# A nanobody against a TfoX N-terminal domain-containing protein

The surface this nanobody covers is mostly helical, a hydrophobic patch bordered by charged and polar side chains. It belongs to a TfoX N-terminal domain-containing protein from an Anaerolineales bacterium. All structures and binding effects described here are computed predictions, not experimental findings.

Target sequence: MGDKKTNSAYEIGEALLKTLSVVGDVNGRKMFGGYGIFEDGAMFALVSSKGDIHFKVGDSNRAKYEAAGSKQFHHMPYFQLPEAIYQEDDDLFAWAKESIAIAHATKKKKK

Starting nanobody: QVQLQESGGGLVQPGGSLRLSCAASGTIILLDLRGWYRQAPGKERELVASITGDGTANYAESVEGRFTISRDNVKNTLYLQMNSLKPEDTAMYYCRDLILKSWGQGTQVTVSS

A model of the two together, with the target as the first chain:
């Protein structure tokens, strides 16, 4: 976590993990400076050291992230989740399920 | 969007207690994490305590056992009960929505004999 005393990546990651527990067998892991979120062994989300939530993106869901102006995380297939998605409705769950399916389809074990 | 307003700060003697409140306007969202930060003179703002929508709390080491974070989701209000206050707890205290990254205006807590 960037500055362990002031950054919230772990707290945000744990909150996201608990919220997403209903969509599958989700587990979290501290990453250097951030937090990775896995479903049945496939990483589909991460929280960066700055506390920004990112979901995995593939060809099937890229257009809506780009239309929202989401930033890509370090040239990886993870884009910042638009704020509107985690507000008042179930879009959070729908977008998470898409990223879970993409994560399993790609199965990138080296990274 | 959410707007946050703190209250309950004041001057208190060492060993005393205060209860801070943070009224929020706007709709409670599904992913929900709120907390209290503080900033002492000459120091950086630091997280004191956080709480999820379902009530799971975390605390900075410096306040654990003395401070209690809680929330009332019906009133959309966040609380910080501060007991056994010390001079080093003197700071401006801020309510924050950690997901939407919103800040309140702050309420001053001063612990002085």
């Amino acid at each position: 976590m960037g500055d362990k005393k002031t950054n919230s990546a772990y707290e945000i990651g744990e909150a996201l993990l608990k919220t997403l527990s209903v969509v599958g067998d989700v587990n979290g892991r501290k990453m250097f400076g951030g937090y990775g979120i896995f479903e049945d062994g496939a990483m589909f989300a991460l929280v960066s050291s700055k506390g920004d939530i990112h979901f995995k993106v593939g060809d099937s869901n890229r257009a809506k992230y780009e239309a929202a102006g989401s930033k890509q995380f370090h040239h990886m297939p993870y884009f910042q989740l638009p704020e509107a998605i985690y507000q008042e409705d179930d879009d959070l769950f729908a977008w998470a399920k898409e990223s879970i399916a993409i994560a399993h389809a790609t199965k990138k074990k080296k990274k | 969007q959410v707007q946050l307003q703190e209250s309950g700060g004041g001057l208190v003697q060492p060993g005393g207690s205060l209860r801070l409140s943070c009224a929020a306007s706007g709709t409670i969202i599904l992913l929900d994490l709120r907390g209290w930060y503080r900033q002492a003179p000459g120091k950086e703002r630091e997280l004191v305590a956080s709480i999820t929508g379902d009530g799971t709390a975390n605390y900075a080491e410096s306040v654990e056992g003395r401070f209690t974070i809680s929330r009332d989701n019906v009133k959309n209000t966040l609380y910080l009960q501060m007991n056994s206050l010390k001079p080093e707890d003197t700071a401006m205290y801020y309510c924050r929505d950690l997901i939407l990254k919103s800040w309140g205006q702050g309420t001053q807590v001063t612990v002085s004999s």

Residues are numbered sequentially along each chain, not by an antibody scheme. At the start, the binder's first loop, CDR1, lays I29, L30, L31 and L33 against the target's helices. T56 in CDR2 hydrogen-bonds to target K18, while CDR3 contributes I99, L100 and K101.

## Trial 1: L31→F

L31→F sends predicted affinity sharply down from the starting design. This CDR1 leucine rests on target A15 and L16. Phenylalanine keeps both and also reaches target T19 and I53, so more contact need not mean a better fit. The rigid ring may be too bulky here.

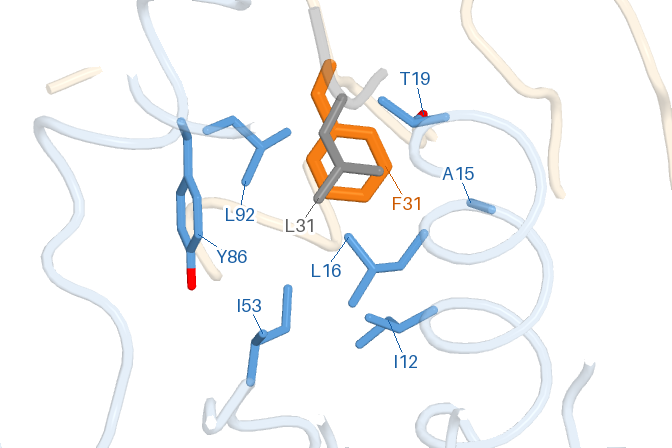
L31→F, with the old side chain in gray, the new one in orange, and target residues including A15, L16, T19 and I53 in blue. The close-ups each come from a single predicted structure, whose polar contacts are dashed; the description keeps to bonds found in a majority of the models.

## Trial 2: L33→K

With L33→K on the binder, predicted affinity falls far below that of the start. The CDR1 leucine lies against target E11, I12 and A15, whereas the variant cannot be placed reliably. Partly burying a charge probably costs more than the nearby glutamate can repay.

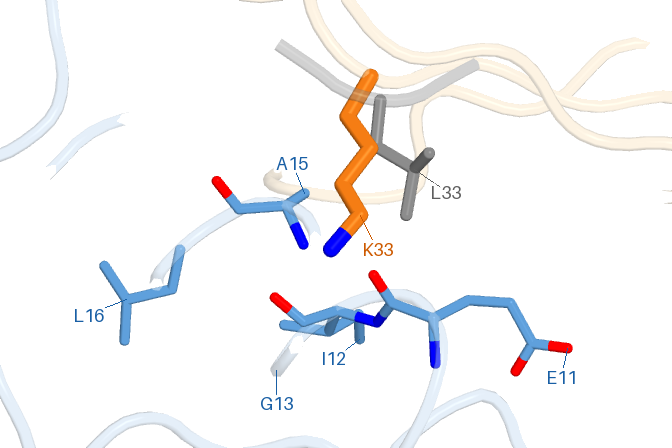
L33→K laid onto the earlier design's pose, beside target E11, I12 and A15.

## Trial 3: L30→I + L100→V + K101→E

The modelled interaction of L30→I + L100→V + K101→E loses much of its strength. Originally, binder L30 touches target T19 and F93, binder L100 touches target E83, and binder K101 forms a salt bridge with target D52. The variant has no dependable pose. Reversing a charge beside an aspartate is a plausible cause, but the three changes cannot be separated.

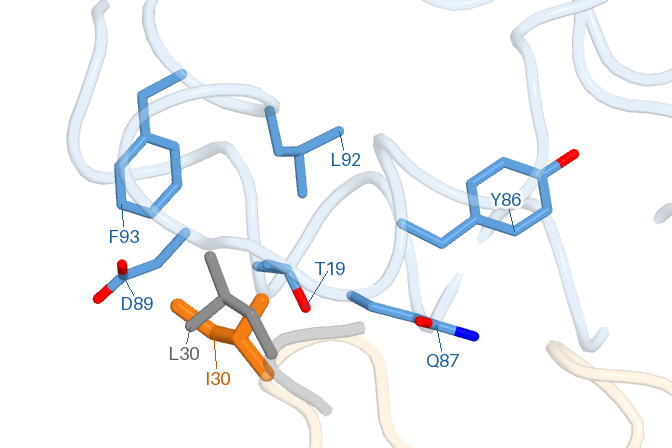
L30→I with target T19, D89, L92 and F93.

## Trial 4: L30→R

Consider L30→R, which is predicted to worsen binding. Arginine stays against target F93 and gains a salt bridge to target D89, but loses target T19. Elsewhere, binder D54 meets target K18. The new ion pair apparently does not make up for leucine's nonpolar fit.

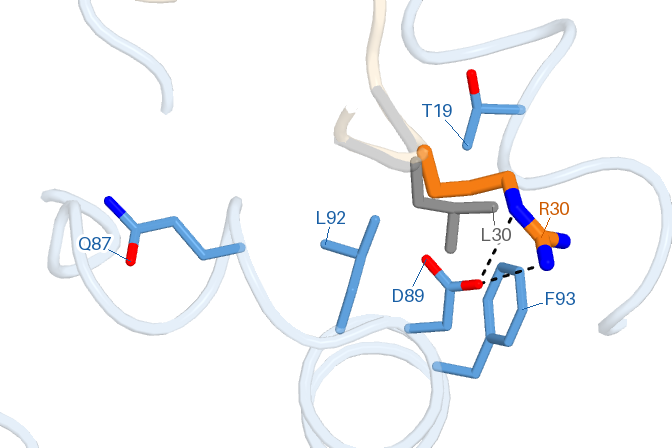
L30→R with target T19, D89 and F93.

## Trial 5: N58→G + I99→P + L100→Y

N58→G + I99→P + L100→Y seems to hurt predicted binding badly. Binder N58 in CDR2 has no steady partner, but I99 sits on target I12 and Y86, and its neighbour L100 on target E83. The variant's placement is uncertain. Proline may distort CDR3, though tyrosine could share the blame.

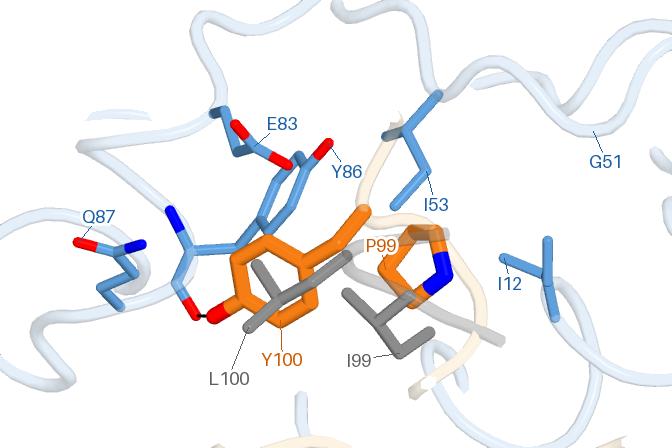
I99→P and L100→Y with target I12, E83 and Y86.

## Trial 6: I29→K

I29→K moves predicted affinity up. In CDR1, isoleucine touches target Y86 and Q87, while lysine keeps only Q87. The contacts do not explain the gain, although a positive charge may suit this acidic stretch of the target. The variant replaces the start as the best design so far.

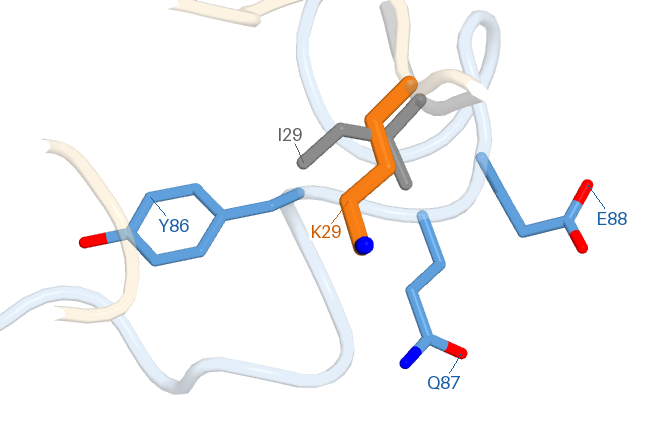
I29→K with target Y86, Q87 and E88.

## Trial 7: K29→G + N58→K + K101→G

With K29→G + N58→K + K101→G, predicted affinity decreases relative to the best design so far. Binder K58 gains a salt bridge to target E14, while binder G29 only grazes target Q87. Removing binder K101 costs its salt bridge to target D52 and its contacts with target K50 and G51, and the pose shifts. These losses may outweigh the new bridge.

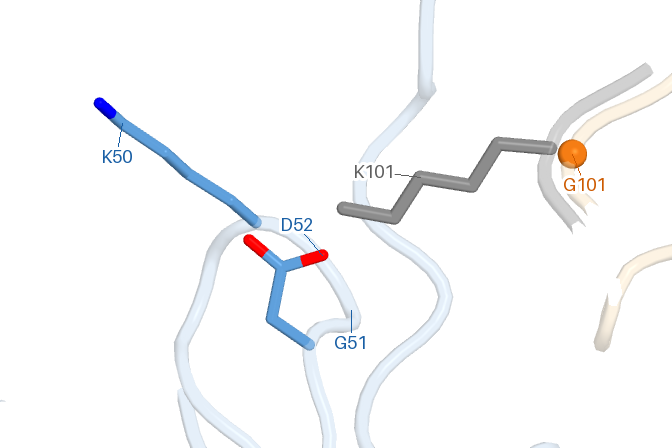
K101→G with target K50, G51 and D52.

## Trial 8: T52→L + N58→K + L100→R

The modelled interaction of T52→L + N58→K + L100→R gains strength. In CDR2, a threonine that only brushes target A15 becomes a leucine resting on target A15 and K18, and binder K58 again pairs with target E14. Binder position 100 trades target E83 and Y86 for Q87, and the backbone of binder L30 gains a hydrogen bond to target D89. Any of these could contribute, and all three changes carry forward.

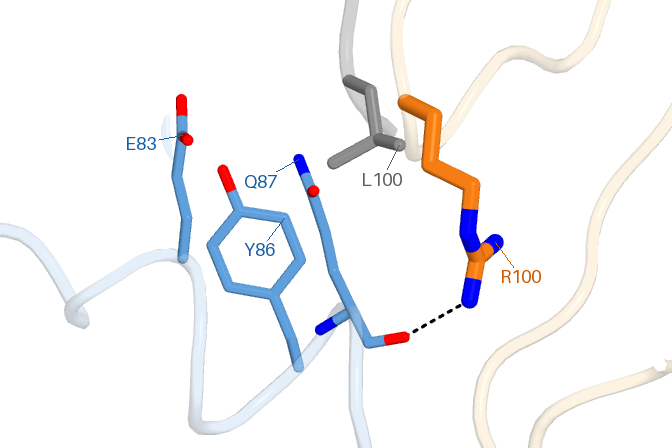
L100→R with target E83, Y86 and Q87.

## Trial 9: K29→G + R34→K + L98→I

Consider K29→G + R34→K + L98→I, which is expected to improve binding. Glycine loosens CDR1's contact with target Q87 and D89, and binder position 34 has no steady partner before or after. In CDR3, I98 settles onto target I12, which leucine only skims. Binder L31 also reaches target Y86, and binder R96 engages target T6 and S8. The loops may be seating better, though no single change can claim the credit. All three are kept.

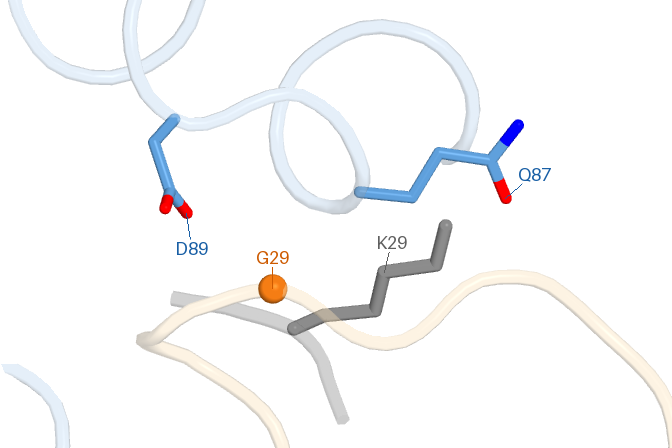
K29→G with target Q87 and D89.

## Trial 10: K34→R + L52→T + G53→R

K34→R + L52→T + G53→R appears to hurt predicted binding. Binder positions 34 and 53 make no lasting target contact in either form. The visible loss is that of binder L52 against target A15 and K18, which makes L52→T the leading suspect.

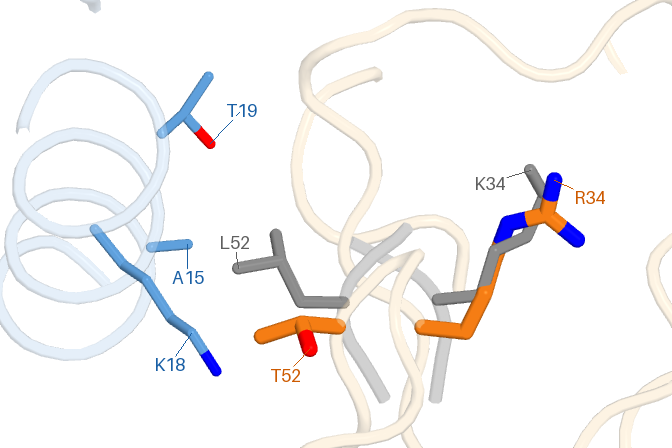
L52→T and K34→R with target A15, K18 and T19.

## Trial 11: L31→V

L31→V brings predicted affinity down. Binder L31 now nestles among target A15, L16, T19, Y86 and L92. Valine, one carbon smaller, loses A15 and L92 and probably underfills the site, even though binder R100 gains contact with target Q87.

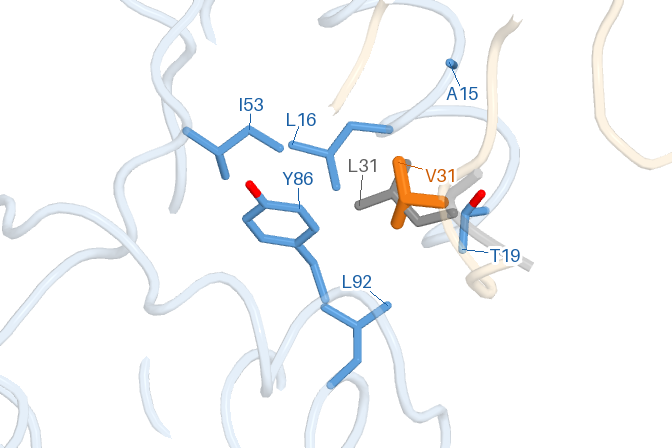
L31→V with target A15, L16, T19, Y86 and L92.

## Trial 12: L52→T

With L52→T alone, computed affinity drops below that of the best design so far. Threonine loses target A15 and scarcely reaches target K18, while binder R100 no longer lies against target E83. This isolates the value of leucine, which likely covers the alanine and the hydrocarbon stem of the lysine better than a short polar side chain can.

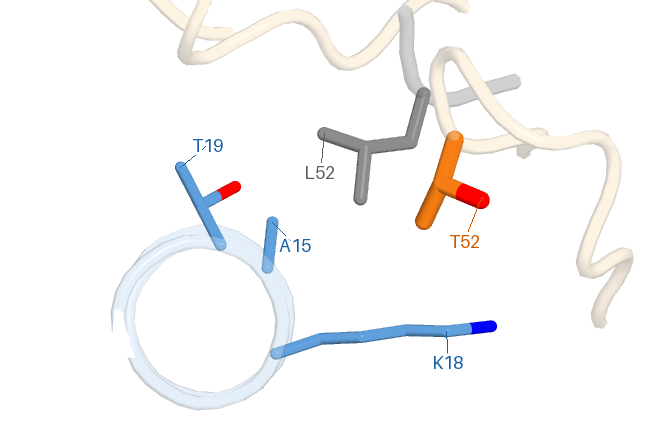
L52→T with target A15, K18 and T19.

## Trial 13: L31→I

The modelled interaction of the L31→I variant loses strength. Isoleucine touches the same target residues as leucine, and binder R100 shifts its packing from target E83 to Q87. Contacts alone hardly explain the result, but branching next to the backbone may fit this site less well.

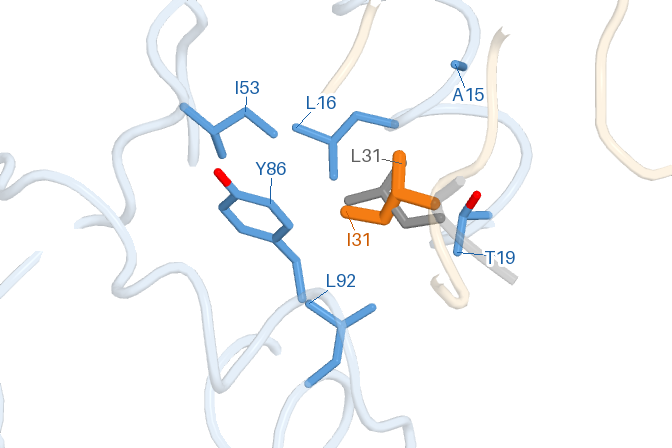
L31→I with target A15, L16, T19, Y86 and L92.

## Trial 14: T27→G + D54→Y + R100→A

Consider T27→G + D54→Y + R100→A, which is predicted to worsen binding greatly. CDR1 gives up only a glancing contact with target Q87. Binder D54, however, has a salt bridge to target K18, and binder R100 has one to target E83 plus a hydrogen bond to target Q87. The replacements keep none of these bonds, which probably explains the drop, though each one's share is unknown.

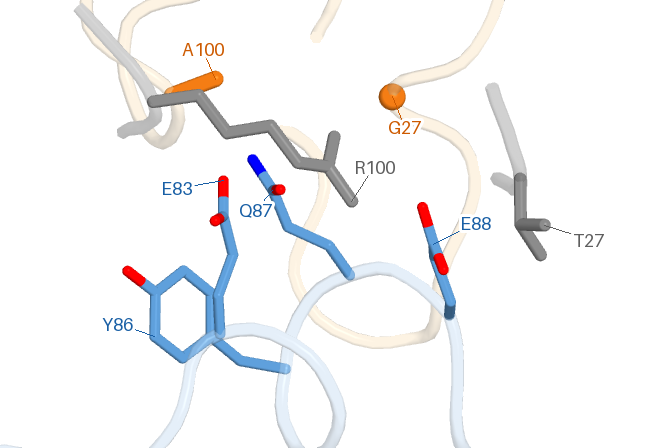
R100→A and T27→G with target E83, Y86 and Q87.

## Trial 15: R100→Y

R100→Y seems to do severe harm to predicted binding. Tyrosine lies against target E83, Y86 and Q87, but without arginine's salt bridge and hydrogen bond. Binder L31 also loses target Y86, and binder R96 its hydrogen bond to target S8. The ring thus removes a matched charge and may unsettle other contacts too.

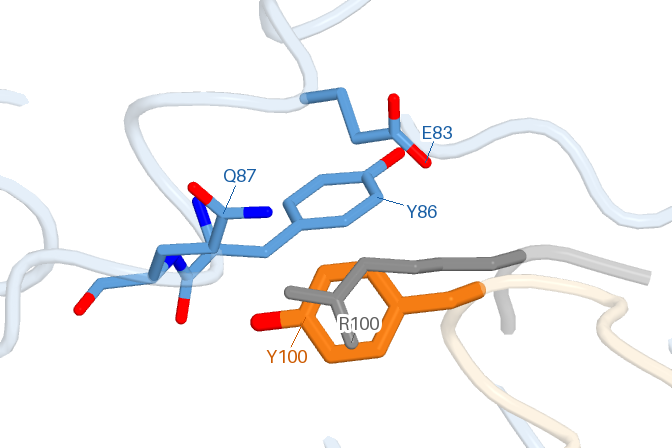
R100→Y with target E83, Y86 and Q87.

## Trial 16: G53→Y

G53→Y raises predicted affinity. Neither residue at this CDR2 position touches the target steadily, so the effect is presumably indirect. Replacing a flexible glycine may steady the loops: the backbone of binder L30 gains a hydrogen bond to target T19, and binder R100 settles against target Q87. The change carries forward.

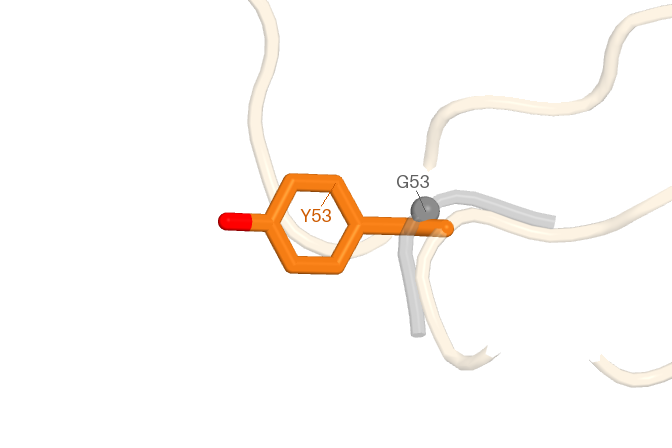
G53→Y, with no target residue close enough to be drawn.

## Trial 17: L31→R

With L31→R, predicted affinity falls far below that of the best design so far. Arginine leaves target A15, L16 and L92, and forms a salt bridge with target D89 and a backbone hydrogen bond with target Q87. Binder L30 loses its backbone hydrogen bonds to target T19 and D89. The new polar contacts look like a poor exchange for a filled hydrophobic site.

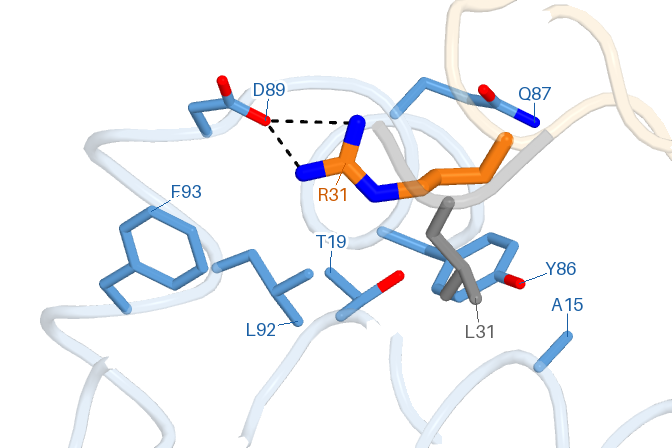
L31→R with target T19, Y86, Q87 and D89.

## Trial 18: L52→T

The modelled interaction of L52→T, now beside binder Y53, again loses strength. Threonine only brushes target A15 and K18, while the hydrogen bond from binder K101 moves from the backbone of target G51 to that of K50. The preference for leucine survives the change next door.

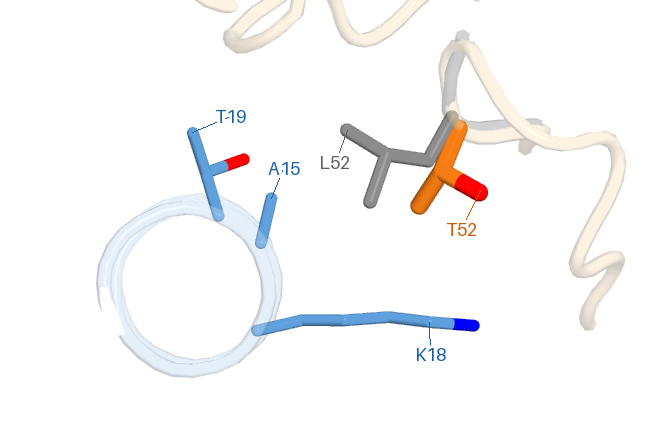
L52→T beside target A15, K18 and T19.

## Trial 19: L52→Y + R96→T + K101→T

L52→Y + R96→T + K101→T appears to weaken predicted binding greatly. Tyrosine still covers target A15 and K18, but neither CDR3 threonine holds on to the target. Gone are the bonds of binder R96 to target T6 and S8, those of binder K101 to target G51 and D52, and the hydrogen bond from binder T56 to target K18. Shortening the two long side chains is a likely cause, though tyrosine may contribute.

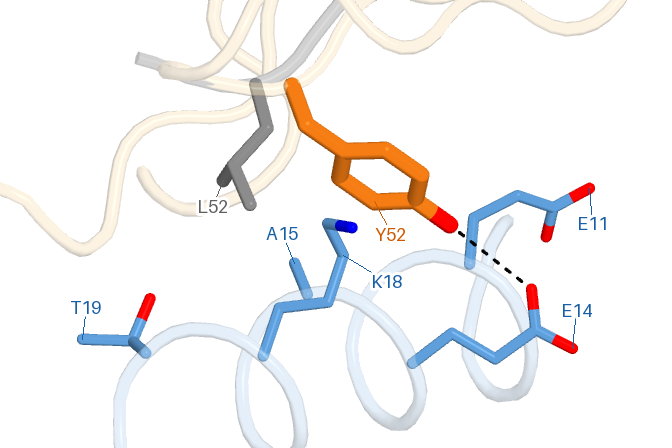
L52→Y with target E14, A15 and K18.

## The best design overall

The best design is the one from trial 16, predicted to bind far better than the start and with a confidently modelled interface. It carries I29→G + R34→K + T52→L + G53→Y + N58→K + L98→I + L100→R.

Final nanobody: QVQLQESGGGLVQPGGSLRLSCAASGTIGLLDLKGWYRQAPGKERELVASILYDGTAKYAESVEGRFTISRDNVKNTLYLQMNSLKPEDTAMYYCRDIIRKSWGQGTQVTVSS

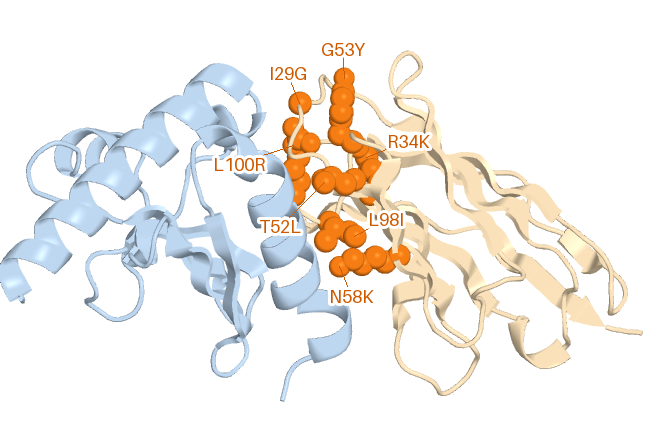
The whole final complex, with the target in pale blue, the binder in pale orange, and side chains that differ from the start as orange spheres.

## What this target wants from a binder

The predictions favor well-fitted aliphatic side chains at the centre. The clearest cases are binder L31, among target A15, L16, T19, Y86 and L92, and binder L52, over target A15 and K18. Binder L30 and L33 extend this nonpolar surface, and binder I98 and I99 cover target I12.

Around that centre, they favor complementary charges: binder R100 with target E83, binder K101 with target D52, binder K58 with target E14, and binder D54 with target K18. Binder R96 adds hydrogen bonds to target T6 and S8. Of these positions, only 100 is tested alone, so the others are less certain. Away from direct contact, tyrosine is preferred to glycine at binder position 53.

On the binder, the predictions argue against positive charges at 30, 31 or 33, a larger, smaller or differently branched residue at 31, threonine at 52 and tyrosine at 100. Here, a new salt bridge is not expected to pay when it comes at the cost of a well-seated leucine.